Client: The target is an ABC transporter ATP-binding protein, or one domain of it: MMDTLVPIIQTVQLVKIYGSGENRVTALDGIDLTIESGEFVAIMGPSGSGKSTLLNILACLDRPTEGQYILAGEDVSGYNRAQLAEIRSRQLGFVFQSYNLLPRLTALENVLLPLLYRREERLSHAERVEKALASLESVGLADRAHHYPNQLSGGQQQRVAIARALINDPLLILADEPTGNLDSHASEEIIELLTTLNQRGRTIVMVTHEPDMARHAQRVLMIRDGKLASDRKNGHHQESQSLSQVEGRLS

The starting binder is a 65-residue miniprotein: MLTREEAEKELEKAFEKYMDKLRKKRGGEPVKKEDIKSQVSNLVINLDVEQIQRFAKNLSELVKE

This is the structural model for those sequences.
């Protein structure tokens, strides 16, 4: 259909306002942003900058107040709750800081959950188990498939959450502080996993306040006061020598 | 067909039965109804009514094996 030259994420003067009257807060104040397929992008900013608000809109967990959000060529800005739920189920994977695993389900059972409510599901349960095992294997946890969250380290719980985010083969992975609850060693392992997924072609957008984690991304977006303050390639590259900016991929 | 509240209630019943089946197989204490309601509430916060109904249906199938 459309080739790989269509951006995965495009926003046009994206605005998000909470409340009304005296309690009105402008959380995003005109964000223009383009992310290409296969990028690993970190979003940074101080507390209250709007970085989490931006991630939530990109994840279709919230809607913009004004402006446009175009996801893989589809304008989703005005979608209702049911339409956004369909997008999240079919096209997006979300990784939470707090894992959000059900404590009485095993890793395998947590990973397969999205398959139980996906629209147009035609899988037997045996097929769901197969897919969940394959997803756990892709994050290095096949041998822990029958462990409960309380039998897993924080890093292992996050690997389970990543496996769950992958189960529907999403076109975009969104991660909210994915290493925020982890020690430095586990954080490096999770970032290496995300880097590997990106090297396999996954598009990843990660919110982090930790510079050490952000430097593993190819690009860093700085959000300040609801605006995009800067958009820079990471230190190994020093500048915007991305072939996607110069080559004909954009045409 | 079902309202969101009706669909959530159906899911609570299916989830309770599924958790009870797992408890009988694995041992342990019954899950409190408040815990079932809390977990279901968190599960459905980002789901639409049709997804909730499908979830309940598929959990009910797992109970039957």
């Amino acid at each position: 259909m459309m080739d790989t030259l269509v951006p995965i994420i495009q926003t046009v003067q994206l605005v998000k306002i909470y409340g009304s009257g005296e309690n009105r807060v402008t959380a995003l104040d005109g964000i223009d942003l383009t992310i290409e397929s296969g990028e690993f992008v970190a979003i940074m900013g101080p507390s209250g900058s709007g970085k989490s608000t931006l991630l939530n809109i990109l994840a279709c967990l919230d809607r913009p107040t004004e402006g446009q959000y175009i996801l893989a060529g589809e304008d989703v800005s005005g979608y209702n709750r049911a339409q956004l739920a369909e997008i999240r189920s079919r096209q997006l994977g979300f990784v939470f800081q707090s894992y959000n695993l059900l404590p009485r389900l095993t890793a395998l059972e947590n990973v397969l959950l999205p398959l139980l409510y996906r629209r147009e599901e035609r899988l037997s349960h045996a097929e769901r188990v197969e897919k969940a095992l394959a997803s756990l294997e892709s994050v290095g946890l096949a041998d822990r498939a029958h462990h409960y969250p309380n039998q897993l380290s924080g890093g292992q719980q996050q690997r389970v959450a990543i496996a769950r985010a992958l189960i529907n083969d999403p076109l975009l992975i969104l991660a909210d502080e994915p290493t925020g609850n982890l020690d430095s060693h586990a954080s490096e392992e999770i970032i290496e996993l995300l880097t590997t997924l990106n090297q396999r072609g996954r598009t990843i957008v990660m919110v982090t306040h930790e510079p050490d984690m952000a430097r593993h991304a190819q690009r860093v977006l700085m959000i300040r006061d609801g605006k995009l303050a800067s958009d820079r390639k990471n230190g190994h590259h020093q500048e915007s020598q991305s072939l996607s900016q110069v080559e004909g991929r954009l045409s | 067909m079902l309202t969101r509240e009706e669909a959530e209630k159906e899911l609570e019943k299916a989830f309770e039965k599924y958790m009870d089946k797992l408890r009988k197989k694995r041992g342990g204490e019954p899950v409190k109804k408040e815990d079932i309601k809390s977990q279901v509430s968190n599960l459905v916060i980002n789901l639409d009514v049709e997804q909730i109904q499908r979830f309940a249906k598929n959990l009910s199938e797992l109970v039957k094996e």

Where do they meet?

Consultant: The binder's three helices and their loops cover the target's Leu102–Arg104 loop and its Leu113–Arg119 stretch, reaching Arg88 and His125. All structures and binding changes here are computed predictions, not observations.

Client: In the binder, do glutamate in place of Ile45 and leucine in place of Asn46 weaken or strengthen association?

Consultant: Neither, by prediction, so the start remains our working design. Both positions keep their backbone hydrogen bonds, to target Arg81 and Arg88 respectively, and such bonds need no particular side chain. Leu46 still touches target Leu61 and adds packing against Arg88, without evident benefit.

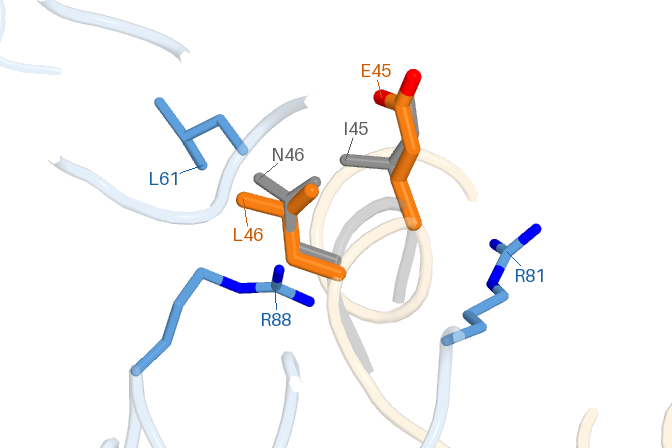
Glu45 and Leu46 by target Leu61, Arg81 and Arg88, with old side chains gray, new ones orange and target residues blue. In every panel, a dashed line is a polar contact in that particular model; only those that persist from model to model count as bonds in the text.

Client: Does the variant with lysine in place of Gln39 and methionine in place of Phe55 outperform the working design?

Consultant: No, it is predicted to underperform badly. Lys39 gains contact with target Leu102 and Pro103, and Met55 keeps the ring's partners, target Leu113, Leu116 and Tyr117. A flexible chain may fill that hydrophobic patch less well, though either edit could be responsible.

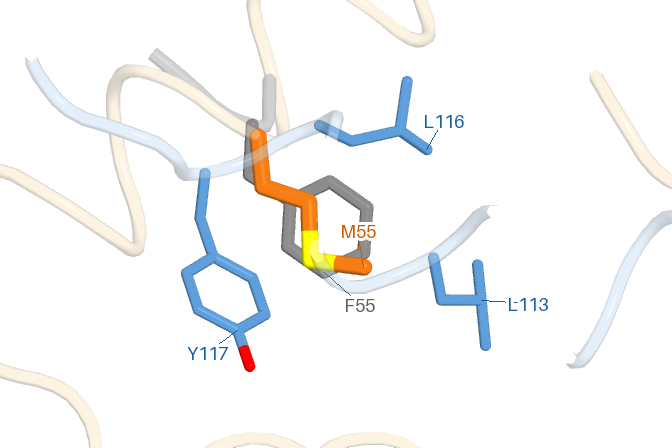
Methionine in place of Phe55, by target Leu113, Leu116 and Tyr117.

Client: What is the expected effect of isoleucine in place of Leu22 and aspartate in place of Glu29?

Consultant: Diminished binding is expected. Position 22 still only grazes target Leu105 and Glu109, now also Arg104, and position 29 keeps its backbone hydrogen bond to Arg104. These contacts don't explain the loss.

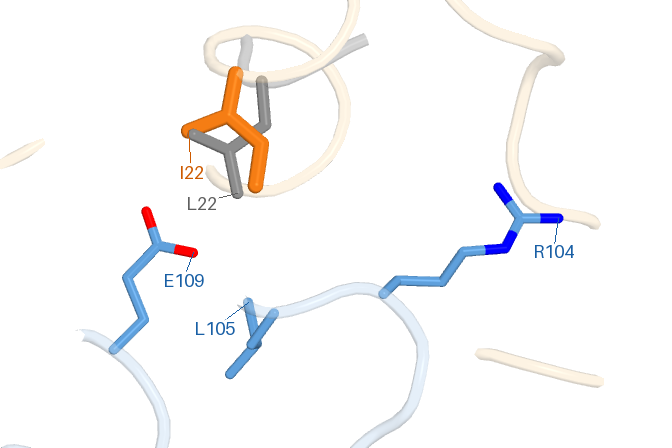
Isoleucine in place of Leu22, by target Arg104, Leu105 and Glu109.

Client: With asparagine in place of Leu43 and valine in place of Leu62, does the binder hold on as well?

Consultant: No, its modelled hold is much weaker. Asn43 sets a polar group against target Leu102, while the shorter Val62 keeps target His125 but loses Leu116. Both plausibly erode hydrophobic packing. Binder Glu50 also loses its salt bridge to target Arg119.

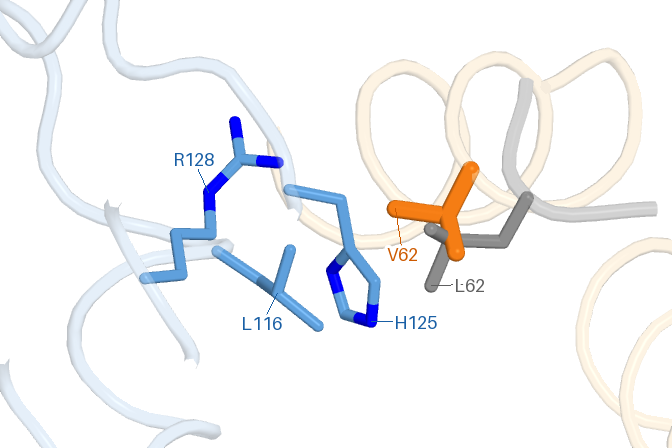
Valine in place of Leu62, by target Leu116, His125 and Arg128.

Client: Rank tryptophan in place of both Arg26 and Val31 against the working design.

Consultant: The working design is predicted to bind far more strongly, and the variant has no reliable placement. Arg26 offers a salt bridge to target Glu109 and a hydrogen bond to Tyr148, while Val31 rests against target Arg104. Lost charge or excess bulk could be the cause.

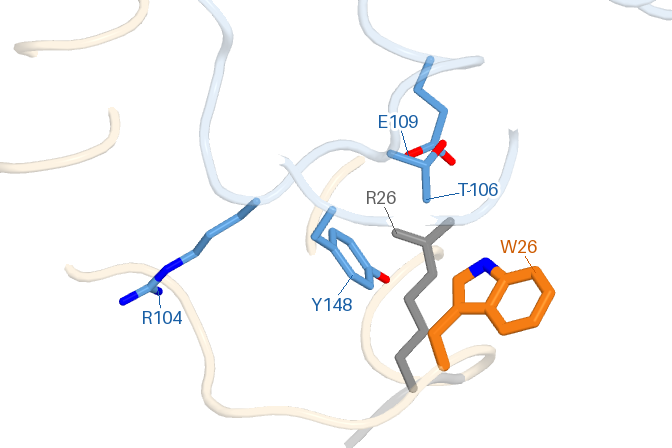
Tryptophan in place of Arg26, by target Arg104, Thr106, Glu109 and Tyr148.

Client: Does glutamate in place of both Asp35 and Ser60 weaken or strengthen association?

Consultant: It strengthens it in the prediction, and this becomes the working design. Asp35 has no consistent partner, whereas Glu35, one carbon longer, packs against target Arg104 and forms a salt bridge with it. That is the likelier explanation, since position 60 makes no lasting contact either way, but the edits come together.

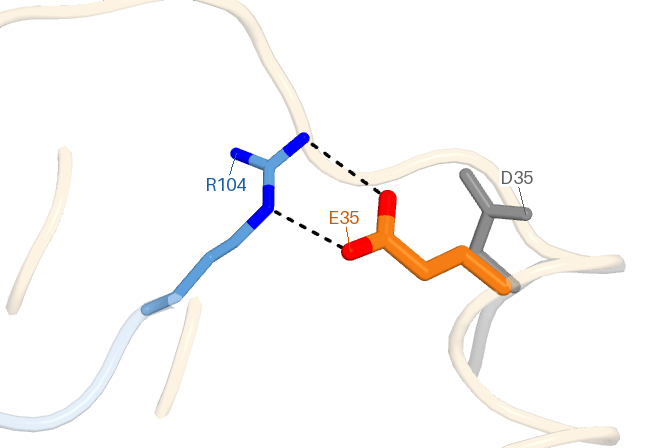
Glutamate in place of Asp35, by target Arg104.

Client: Do glutamine in place of Leu43 and leucine in place of Phe55 outperform the working design?

Consultant: No, predicted binding falls. Gln43 keeps target Leu102 and adds a hydrogen bond to the Asn100 backbone, but Leu55 no longer reaches target Leu113. Binder Asn58 also loses its bond to target Arg128. The new polar contact apparently cannot compensate.

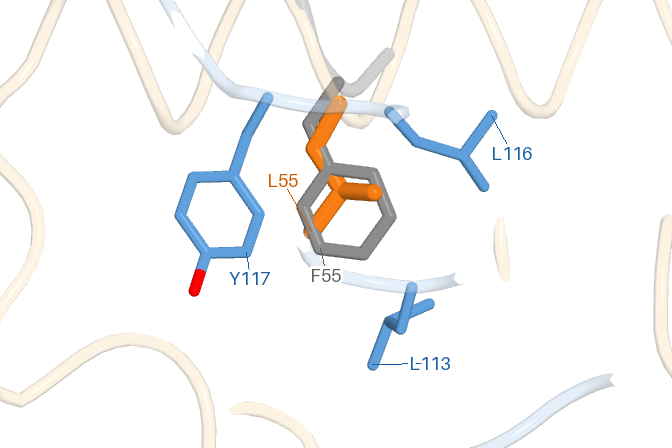
Leucine in place of Phe55, by target Leu113, Leu116 and Tyr117.

Client: What should I expect from lysine in place of Arg4 and asparagine in place of Leu47?

Consultant: Sharply diminished binding is expected. Lys4 avoids Arg4's close approach to the like-charged target Arg81, which ought to help. Suspicion therefore falls on Asn47, which still touches target Tyr117 but offers its ring a polar amide instead of a hydrocarbon.

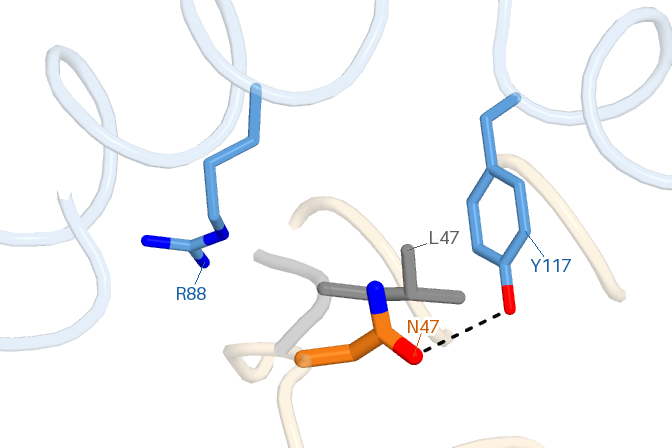
Asparagine in place of Leu47, by target Arg88 and Tyr117.

Client: With leucine in place of Gly28 and isoleucine in place of Arg54, does the binder hold on as well?

Consultant: Yes, and better by prediction, so both edits join the working design. Ile54 gives up Arg54's contacts with target Arg118 but still packs against Tyr117 and Arg119. Removing a positive charge beside two arginines may help. Leu28 merely brushes target Tyr148, where glycine has no steady contact, though it could also stiffen the loop.

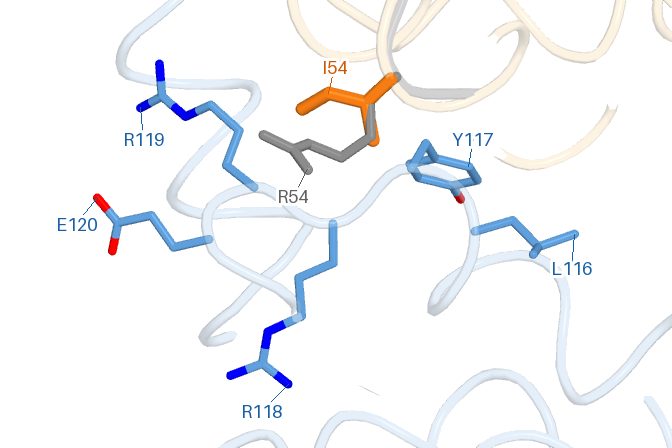
Isoleucine in place of Arg54, by target Leu116 through Glu120.

Client: Which is predicted to bind more strongly, the working design or a variant with glutamate in place of Lys32 and methionine in place of Leu47?

Consultant: Neither; they look equivalent in the model, and the working design stays. Position 32 has no regular target partner with either charge. Met47 packs against target Tyr117 as leucine does, suggesting that hydrophobic character matters more there than exact shape.

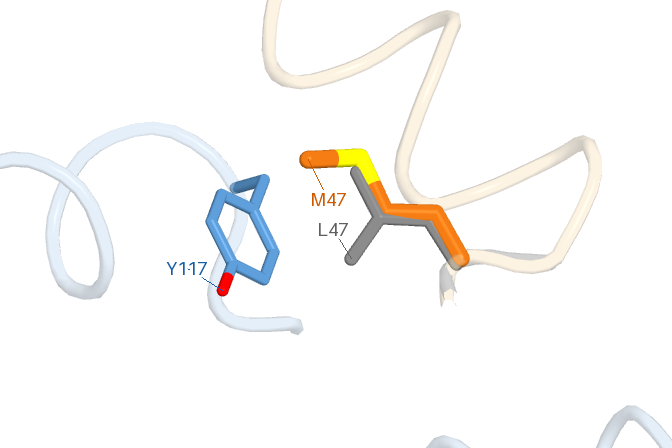
Methionine in place of Leu47, by target Tyr117.

Client: Do tyrosine in place of Asn46 and tryptophan in place of Leu62 weaken or strengthen association?

Consultant: They are predicted to weaken it. Tyr46 preserves the contacts with target Leu61 and Arg88. Trp62 gains a hydrogen bond to target His125 but, like valine, loses Leu116, so leucine may best span the two.

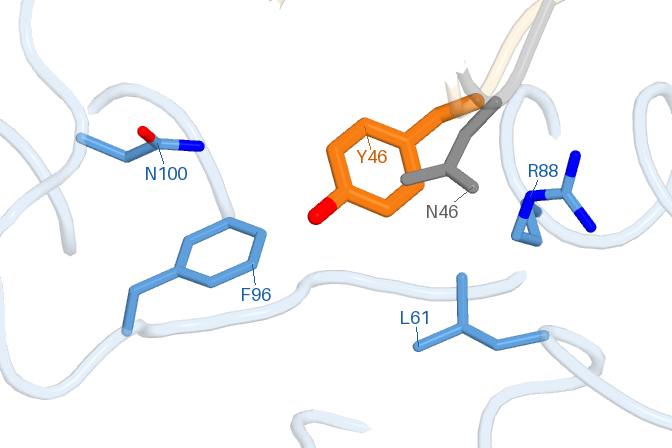
Tyrosine in place of Asn46, by target Leu61, Arg88, Phe96 and Asn100.

Client: Do aspartate in place of Glu35 and arginine in place of Ile54 outperform the working design?

Consultant: No, these reversions fall far behind in predicted binding. Asp35 manages a salt bridge to target Arg104 but loses the packing. Arg54 regains target Arg118, yet binder Glu50 loses its salt bridge to target Arg119. Since Leu28 and Glu60 remain, position 35, position 54 or both evidently matter.

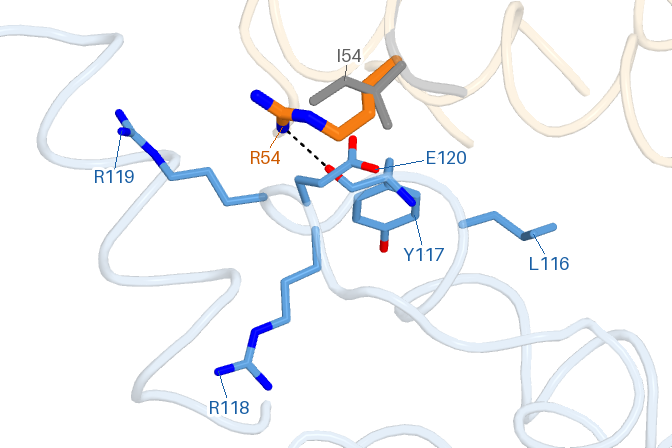
Arginine in place of Ile54, by target Leu116 through Glu120.

Client: What is the expected effect of aspartate in place of Glu35 with tryptophan in place of Phe55?

Consultant: Binding is expected to drop steeply. Asp35 again pairs with target Arg104 without packing against it. Trp55 touches the same target residues as phenylalanine, Leu113, Leu116 and Tyr117, but may fit them less comfortably. The two effects cannot be separated.

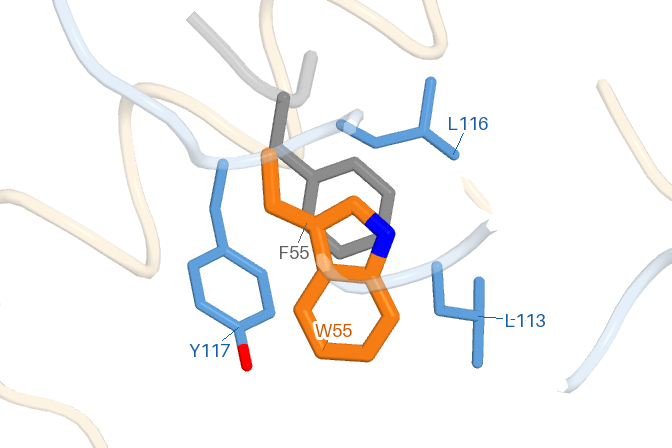
Tryptophan in place of Phe55, by target Leu113, Leu116 and Tyr117.

Client: With isoleucine in place of both Asp48 and Asn58, does the binder hold on as well?

Consultant: No, its predicted hold is far poorer, with no trustworthy bound arrangement. Asp48 lies against target Ala82 and Ala85, while Asn58 hydrogen-bonds to target Arg128 and the Leu116 backbone. An isoleucine side chain cannot make those bonds, which may explain the loss.

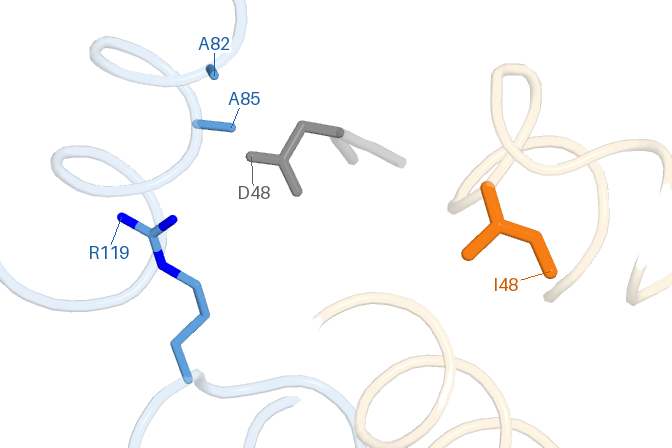
Isoleucine in place of Asp48, overlaid on the working design's pose, by target Ala82, Ala85 and Arg119.

Client: Rank isoleucine in place of Leu28 and threonine in place of Glu29 against the working design.

Consultant: The working design is predicted to bind more strongly. Thr29 gains a backbone hydrogen bond to target Arg104, but Ile28 loses the light touch on target Tyr148, and binder Glu35 stops packing against Arg104. Two side chains branched near the backbone may reshape this loop.

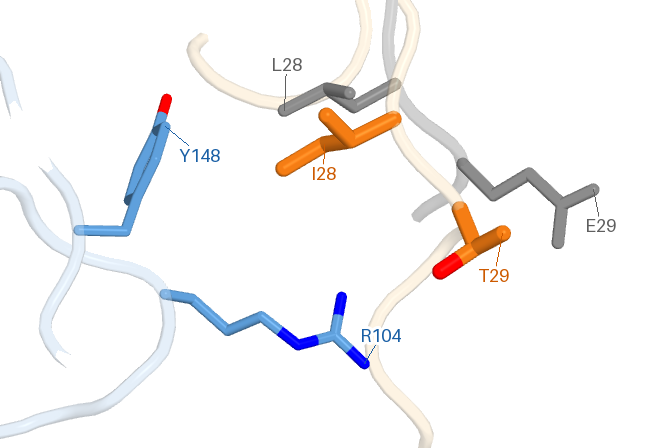
Ile28 and Thr29 by target Arg104 and Tyr148.

Client: Which design is best overall?

Consultant: The one carrying Leu28, Glu35, Ile54 and Glu60, which is predicted to bind better than the start, with a confidently modelled interface: MLTREEAEKELEKAFEKYMDKLRKKRGLEPVKKEEIKSQVSNLVINLDVEQIQIFAKNLEELVKE

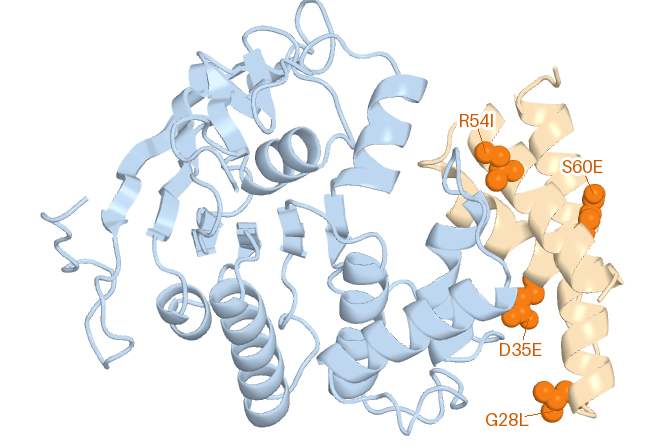
The final complex, with the target pale blue, the binder pale orange and side chains differing from the start as orange spheres.

Client: What does this target want from a binder?

Consultant: The predictions favor hydrophobic cover for its Leu113, Leu116 and Tyr117: phenylalanine at binder position 55, leucine or methionine at 47, isoleucine at 54 and leucine at 62. Binder Phe15 and Leu43 likewise cover target Leu102.

Around those patches they favor matched polar partners: binder Glu35 for target Arg104, Glu50 for Arg119, Arg26 for Glu109, and Asn58 for Arg128 and the Leu116 backbone. Binder positions 32 and 45 look tolerant.

Because edits come in pairs, individual preferences remain inferences. Still, the predictions argue against polar residues at binder positions 43 and 47, resizing 55 or 62, shortening Glu35, restoring arginine at 54, and trading the polar side chains at 26 and 58 for hydrophobic ones.